Biochemist: This site puts exposed aromatic and aliphatic side chains beside a cluster of carboxylates, so a binder must cover a greasy surface while accommodating negative charge. The protein is S-adenosyl-L-homocysteine hydrolase from Aestuariivita, possibly just one domain.

The target sequence is: MNKLLCVIALAFVPHATAAQEPICMPGDQLEAALVDWYGEAPMPETVSSPTSTVRLWASEETGTWTLVTYLIDGTACVLNDGQDLDRSVRGADIIAKLMP

The starting design, a 66-residue minibinder, is: QKELRKSAAELMKRLMKLFFERAGGSPEAFEKFFEFMSKLLERIKEDPSKFSEEEIEREFEEFMAQ

Here is the predicted structure of the unmutated complex.
């Protein structure tokens, strides 16, 4: 039994699966990946709090999207991502719909 | 062509998730990962007919084993 499994505490997860941990990196690096690798562009609407701003990135060409939160220190994290965005939902409502 | 771009973007999103799951965010590993991904994208752009998810996944596993 390896260390993680000895603790079953991994949950099932053995390990965790890391799919549960958000991807975070300097915001300029994340944005470069969104643009260069996924072809995504920022949608104009945001949802802000005192400590973060959330913005959706999406591509009509690929159909992919990435929901990003930007923290005050310049770190950006992926909150969610997916495909086949429903563009009939408007404005900040689309962000609320895609929040985890 | 749209279908190829969609498949490539989806694959690259999967590789990013796998990298973070396994590497844990080391800055040094992350820089090498970005370089790996940029070279991959360049190859796909140069010759889209050689796009193969199976080959790319194998290259990713070789990259991660380093």
């Amino acid at each position: 039994m390896n260390k993680l499994l000895c603790v079953i505490a991994l949950a099932f997860v053995p390990h965790a699966t890391a799919a549960q941990e958000p991807i975070c990196m300097p915001g300029d690096q994340l944005e470069a990946a969104l643009v260069d690798w996924y072809g995504e562009a920022p949608m104009p609407e945001t949802v802000s709090s005192p400590t973060s701003t959330v913005r959706l990135w999406a591509s009509e060409e690929t159909g992919t999207w990435t929901l990003v939160t930007y923290l005050i220190d310049g770190t950006a994290c992926v909150l969610n991502d997916g495909q086949d965005l429903d563009r009939s939902v408007r404005g900040a409502d689309i962000i609320a719909k895609l929040m985890p | 062509q749209k279908e190829l771009r969609k498949s490539a973007a989806e694959l690259m999103k999967r590789l990013m998730k796998l990298f973070f799951e396994r590497a844990g965010g080391s800055p040094e590993a992350f820089e090498k990962f970005f370089e790996f991904m940029s070279k991959l994208l360049e190859r796909i752009k140069e010759d889209p007919s050689k796009f193969s998810e199976e080959e790319i996944e194998r290259e990713f596993e070789e990259f991660m084993a380093q």

Structural biologist: Every structure and outcome here is a computed prediction, untested by experiment. The binder's first helix runs across the acidic residues and onto the hydrophobic patch, while its second gathers around target W37. Each mutant is compared with the reference, the best design so far.

Biochemist: What is the expected effect of K6L, F20W and F34D on binding?

Structural biologist: They are expected to diminish it greatly, so the starting design stays the reference. Binder K6 pairs with target D84, F20 covers target I23 and M25, and F34 lies against target M25, Q29, A33 and W37. The mutant has no reliable pose. Burying aspartate in that largely nonpolar patch is probably costly, though the other substitutions may contribute.

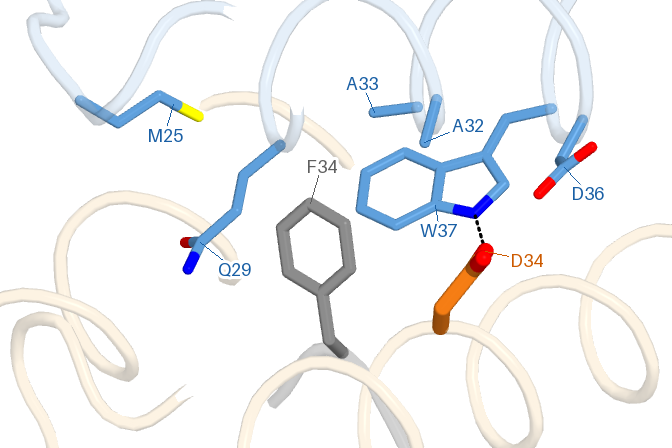
F34D near target M25, A33 and W37, with the old side chain gray, the new one orange and target residues blue. Each close-up shows one of several predicted models, with close polar atoms joined by dashes; the text goes by what most predictions agree on, which may be fewer bonds.

Biochemist: Are M12L and E21R good or bad for binding?

Structural biologist: Bad, by prediction, and neither is kept. Leucine at binder position 12 touches target W37 and Y38 just as methionine does, and position 21 makes no lasting contact either way. The contacts don't explain the drop, though flexible methionine may fit the rings better than branched leucine.

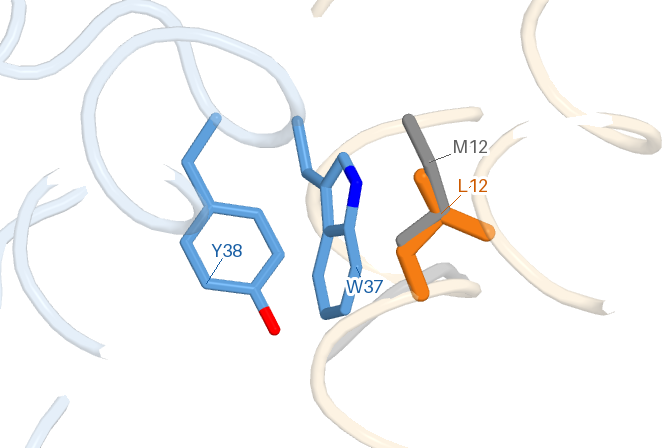
M12L beside target W37 and Y38.

Biochemist: Does the mutant with K2R and A9T show enhanced affinity over the reference?

Structural biologist: Yes, predicted affinity is enhanced, and it becomes the reference. R2 rests on target E61, which lysine only grazes. Position 9 trades alanine's contact with target T62 for threonine's with Y38 and T64. Binder K6 also reaches target Q83, while binder M12 and F33 lose target Y38 and W37, respectively. Fuller packing along the first helix may explain the gain, but I can't separate the substitutions.

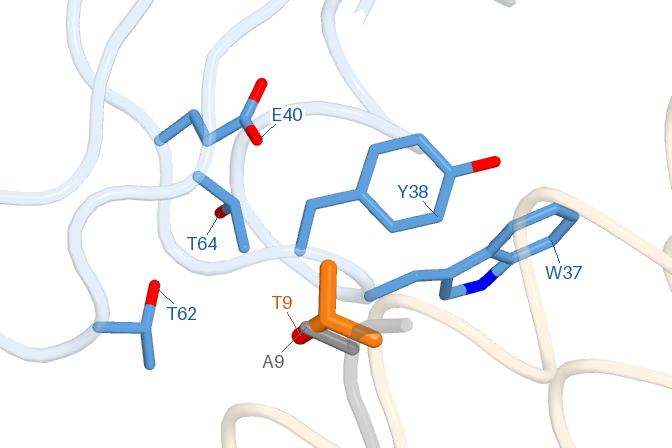
A9T among target Y38, T62 and T64.

Biochemist: Gain, loss or no change from S38N and E55K?

Structural biologist: A predicted gain, and both carry forward. Binder S38 hardly reaches target W37, whereas the longer asparagine hydrogen-bonds to it, and binder F33 regains that tryptophan. Position 55, in the third helix, stays off the interface, although reversing its charge could suit an acidic target.

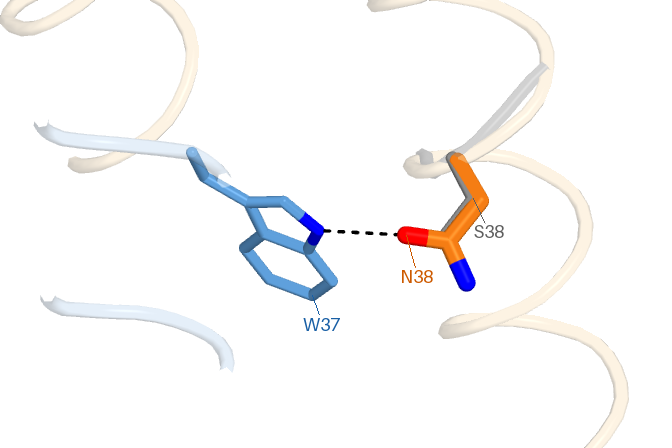
S38N beside target W37, with the old binder laid onto the new pose.

Biochemist: Do K6R and M37E reduce the binder's affinity?

Structural biologist: Yes, predicted affinity falls sharply, and the reference stands. Binder K6 lies against target T62 and Q83 and pairs with D84, while binder M37 leans on target W37. No dependable pose remains. Arginine preserves the charge, so I suspect the glutamate, which puts a carboxylate against an indole.

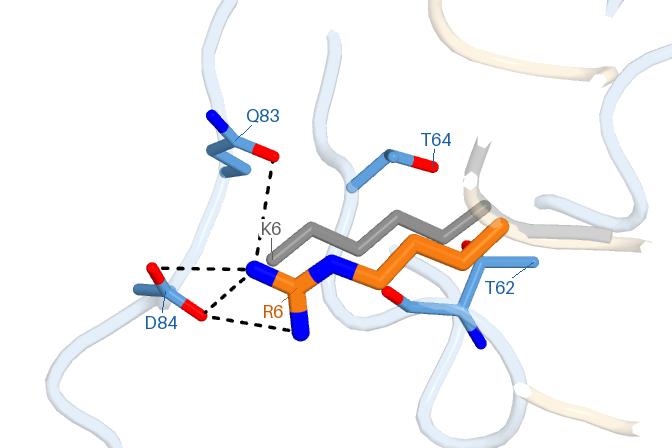
K6R near target T62, Q83 and D84.

Biochemist: Suppose I introduce F20V, F30Y and F34A. What happens to binding?

Structural biologist: Modelled binding increases, making this the new reference. V20 keeps target I23 and exchanges M25 for the loop residues P14, H15 and A16. Y30 keeps target Q29 and exchanges M25 for P14 and W37. A34 retains only target W37. Binder M12 recovers target Y38, while M16 loses target I23. Removing bulk may let the helices settle against that loop, with the credit shared. Evidently position 34 can do without a ring, which suggests that aspartate's drawback there is its charge.

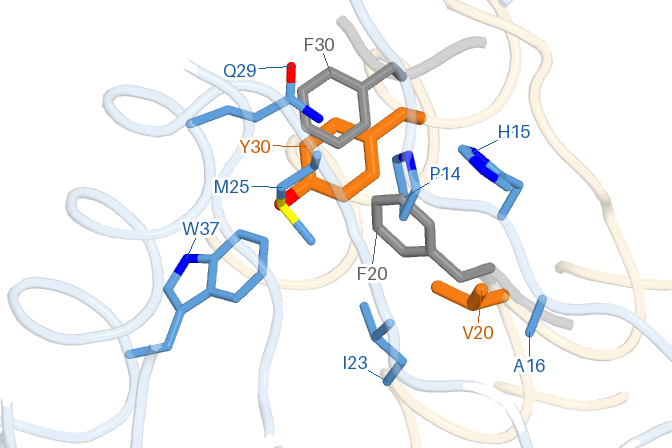
F30Y and F20V near target P14, H15, A16, I23, Q29 and W37.

Biochemist: What effect on binding is expected from K6R with L41K?

Structural biologist: Essentially none is expected, so the reference stays. R6 keeps the salt bridge to target D84 and hydrogen-bonds to Q83 and the T62 backbone. K41 replaces leucine's packing on target W37 with a backbone hydrogen bond. New polar bonds may only repay the cost of shedding water. Arginine's acceptability here adds to my suspicion of M37E.

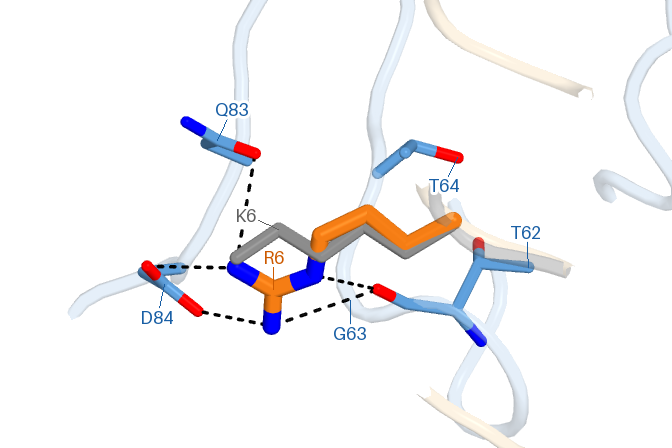
K6R beside target T62, Q83 and D84.

Biochemist: R2S, M12H and Y30M: good or bad for binding?

Structural biologist: Very bad in the model, and they are dropped. S2 loses arginine's packing and backbone hydrogen bond with target E61. H12 still touches target W37 and Y38, hydrogen-bonding to the latter, and M30 swaps target P14 for M25. The pose shifts: despite some new contacts, binder K13 loses its salt bridge to target D81, and binder M37 leaves target W37. The damage may be spread across the interface.

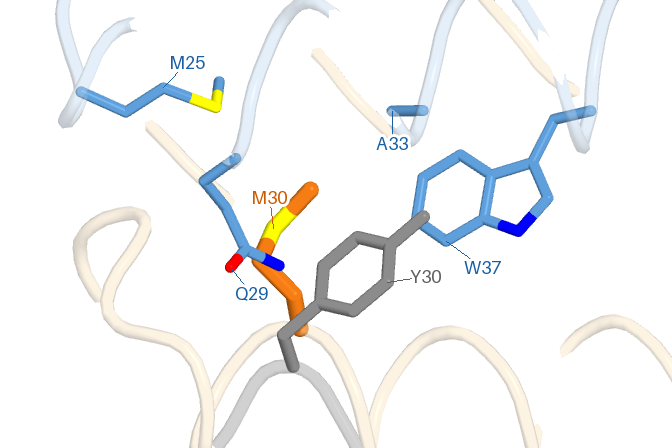
Y30M near target M25, Q29 and W37, with the old binder laid onto the new pose.

Biochemist: Do K13M and S26Y enhance affinity over the reference?

Structural biologist: No, computed affinity is greatly diminished, and neither is kept. Binder K13 lies against target Y38, forms salt bridges with E40 and D81, and hydrogen-bonds to T66 and the W65 backbone. Loop residue S26 merely brushes target V13. The mutant finds no convincing pose. Methionine cannot replace an ammonium group in that network, which is the likelier cause, though the tyrosine could also interfere.

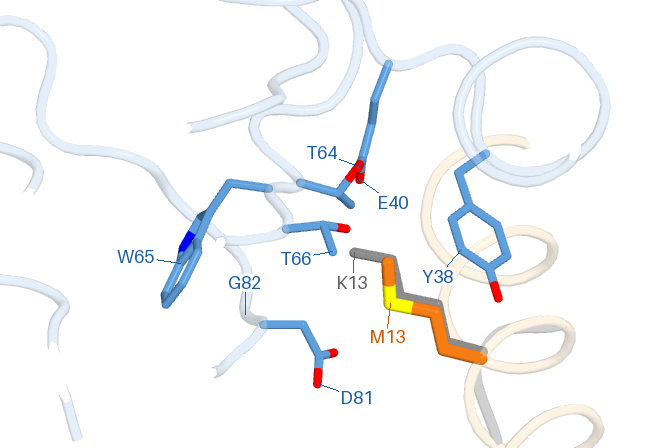
K13M near target E40, W65, T66 and D81, with the mutant laid onto the reference pose.

Biochemist: Is it gain, loss or no change with T9F and M12Y?

Structural biologist: A large predicted loss, leaving the reference in place. Binder T9 fits against target Y38 and T64, and M12 against target W37 and Y38. The mutant's placement is too uncertain to read. Adding rings one helical turn apart probably overcrowds an already aromatic surface.

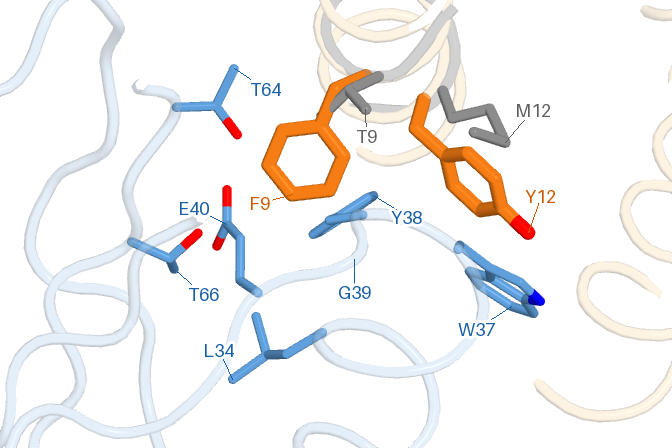
T9F and M12Y near target W37, Y38 and T64, with the mutant laid onto the reference pose.

Biochemist: Do S7K and E10L lower affinity?

Structural biologist: No, they leave predicted affinity about as it is, and the reference holds. Position 7 makes no lasting contact before or after. L10 packs against target Q83, which glutamate only skims, while binder K17 loses target I23. These look like peripheral changes of little net value.

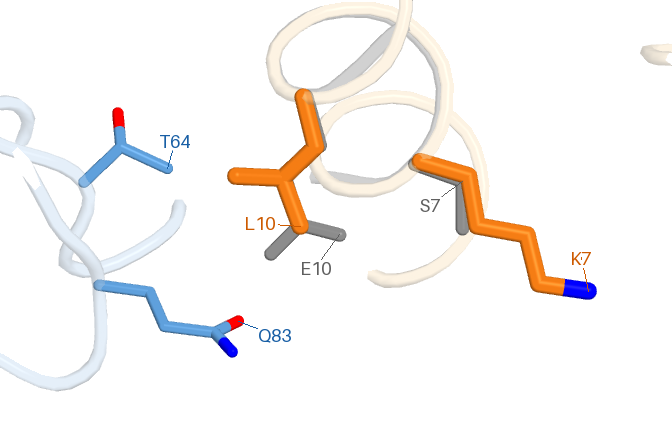
E10L and S7K, with target T64 and Q83.

Biochemist: If I make K6R, A8L and G25F, what happens to binding?

Structural biologist: Modelled binding stays put, as does the reference. R6 again keeps target D84 and adds hydrogen bonds to Q83 and the T62 backbone. Position 8 remains off the interface. In the binder's loop, G25 grazes target V13 and P14, whereas F25 lies on target M25 and P26. Extra contact at the rim seems to buy little.

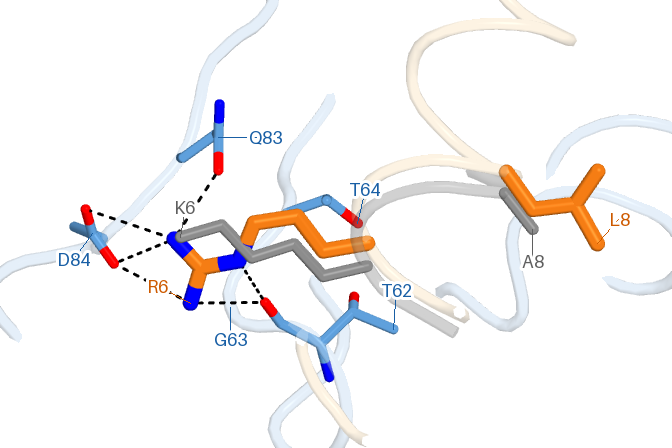
K6R and A8L, with target T62, Q83 and D84.

Biochemist: What should I expect for binding from K6Y and N38V?

Structural biologist: It is expected to weaken severely, so both are discarded. Tyrosine cannot reproduce binder K6's salt bridge to target D84, and valine's side chain cannot make binder N38's hydrogen bond to target W37. No trustworthy pose emerges. Either loss could matter, although K6L also removes that charge and also belongs to a poorly placed mutant.

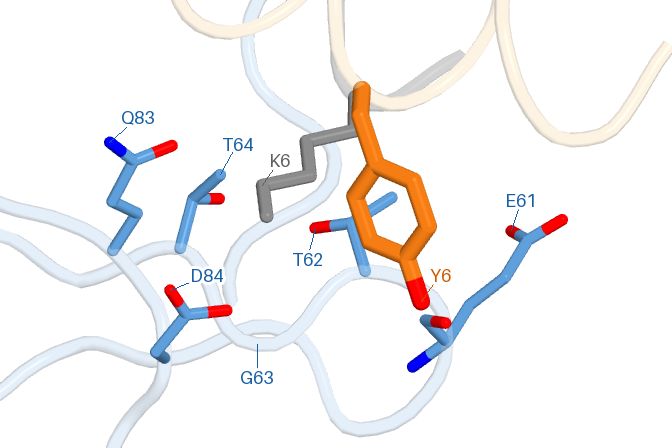
K6Y near target T62, Q83 and D84, with the mutant laid onto the reference pose.

Biochemist: Are Y30W and F33L good for binding, or bad?

Structural biologist: Predicted to be bad, and the reference is unchanged. W30 keeps target Q29 and W37 but trades P14 for M25, and L33 touches target W37 as phenylalanine does. Target Y38 passes from binder M12 to M16. Like methionine, tryptophan at position 30 gives up target P14, hinting that this contact matters, though the smaller side chain at 33 may also cost something.

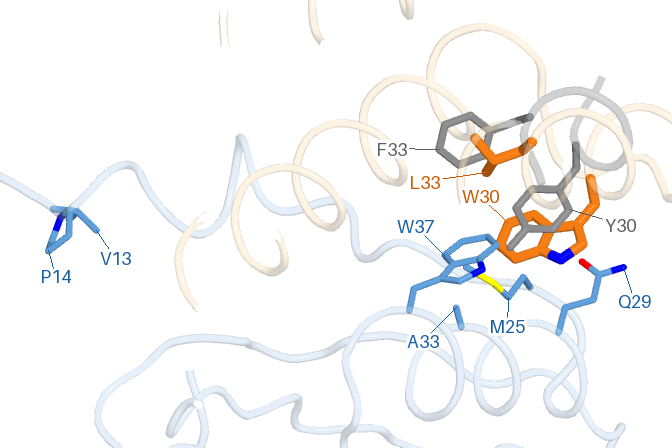
Y30W and F33L near target P14, M25, Q29 and W37.

Biochemist: Is affinity enhanced with K17R and G25D?

Structural biologist: No, it is predicted to be comparable, so the reference remains. R17 keeps target I23 but abandons lysine's salt bridge to D81, hydrogen-bonding instead to Q20 and the E21 backbone. Binder K13 also loses its salt bridge to target D81, and D25 loses glycine's faint contacts. The new bonds may compensate, or pairing with target D81 may be dispensable.

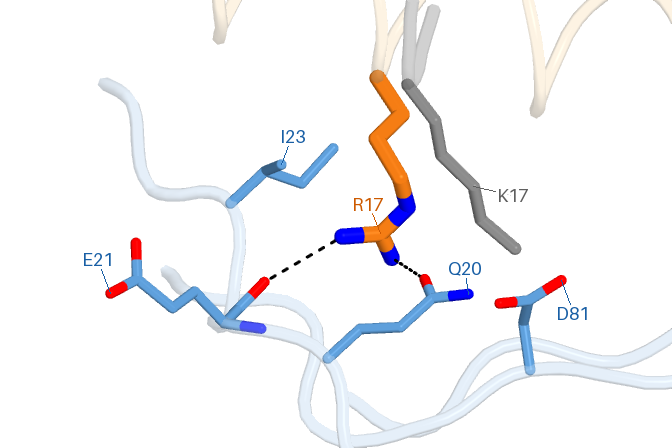
K17R among target Q20, E21, I23 and D81.

Biochemist: Gain, loss or no change from K17R, V20L and L41K?

Structural biologist: No real change is predicted, and none is adopted. R17 again exchanges target D81 for the E21 backbone. L20 keeps target I23 but loses P14, H15 and A16. K41 both packs against target W37 and bonds to its backbone, while binder K6 loses target T62. So valine's loop contacts appear not to be essential.

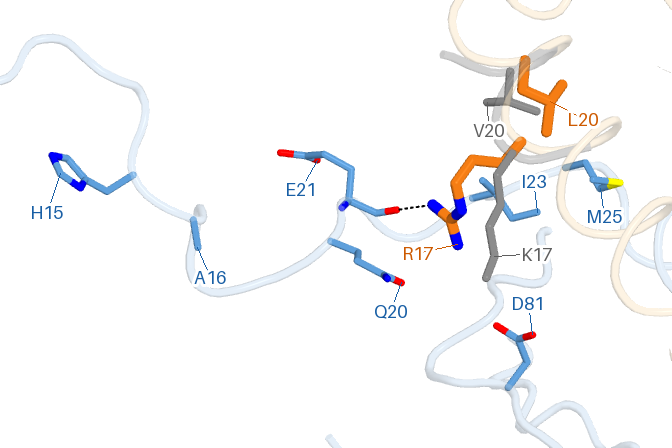
K17R and V20L near target H15, A16, E21, I23 and D81.

Biochemist: Do M12R and K17E reduce affinity?

Structural biologist: Yes, drastically in the prediction, and neither is kept. Binder M12 nestles against target W37 and Y38, while K17 touches target I23 and pairs with D81. The mutant has no credible pose. Arginine brings charge into a hydrophobic contact, and glutamate probably repels target D81. Either could be responsible.

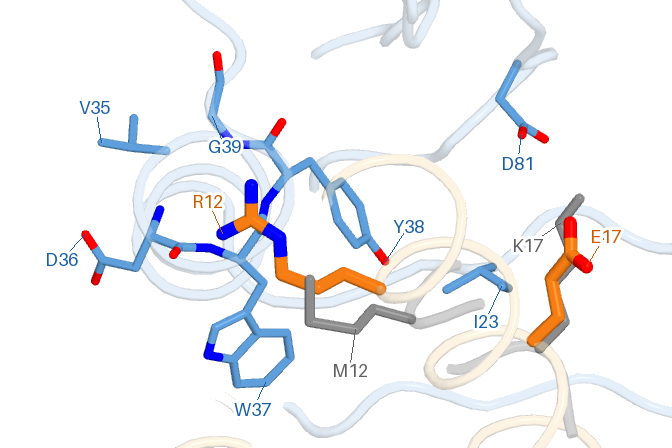
M12R and K17E near target I23, W37, Y38 and D81, with the mutant laid onto the reference pose.

Biochemist: Which design comes out best overall?

Structural biologist: The one carrying K2R, A9T, F20V, F30Y, F34A, S38N and E55K. Its predicted binding is far better than the starting design's, and its modelled interface is confident.

Its sequence is: QRELRKSATELMKRLMKLFVERAGGSPEAYEKFAEFMNKLLERIKEDPSKFSEEKIEREFEEFMAQ

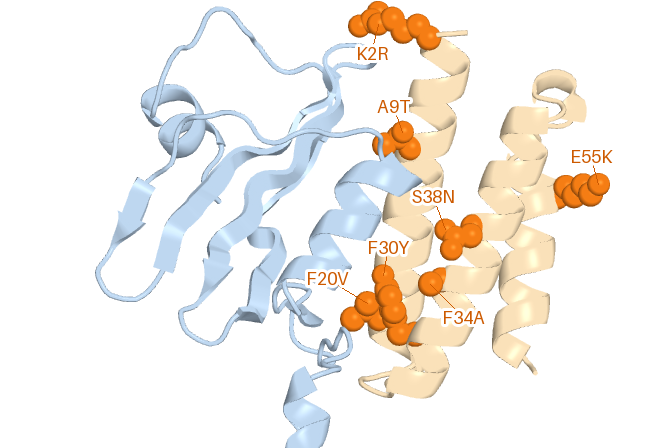
The final complex, with the target pale blue, the binder pale orange and side chains that differ from the start as orange spheres.

Biochemist: So what does this target want from a binder?

Structural biologist: The predictions favor positive charge along the first helix: R2 and R5 at target E61, lysine or arginine at position 6 for target D84, and K13 reaching target E40, W65, T66 and D81. Position 17 accepts lysine or arginine. They favor compact T9 and flexible M12 against target Y38, and a hydrophobic cradle for target W37 built from binder M12, M16, Y30, F33, A34, M37 and L41, with N38 supplying a hydrogen bond. Position 20 suits valine or leucine against target I23, and position 41 tolerates lysine.

They disfavor acidic side chains at binder positions 17, 34 and 37, removing the charge at 6 or 13, replacing M12, and crowding 9 and 12 with rings. Extra rim contacts bring no evident benefit. Since every mutant combines substitutions, these preferences are inferences about individual positions.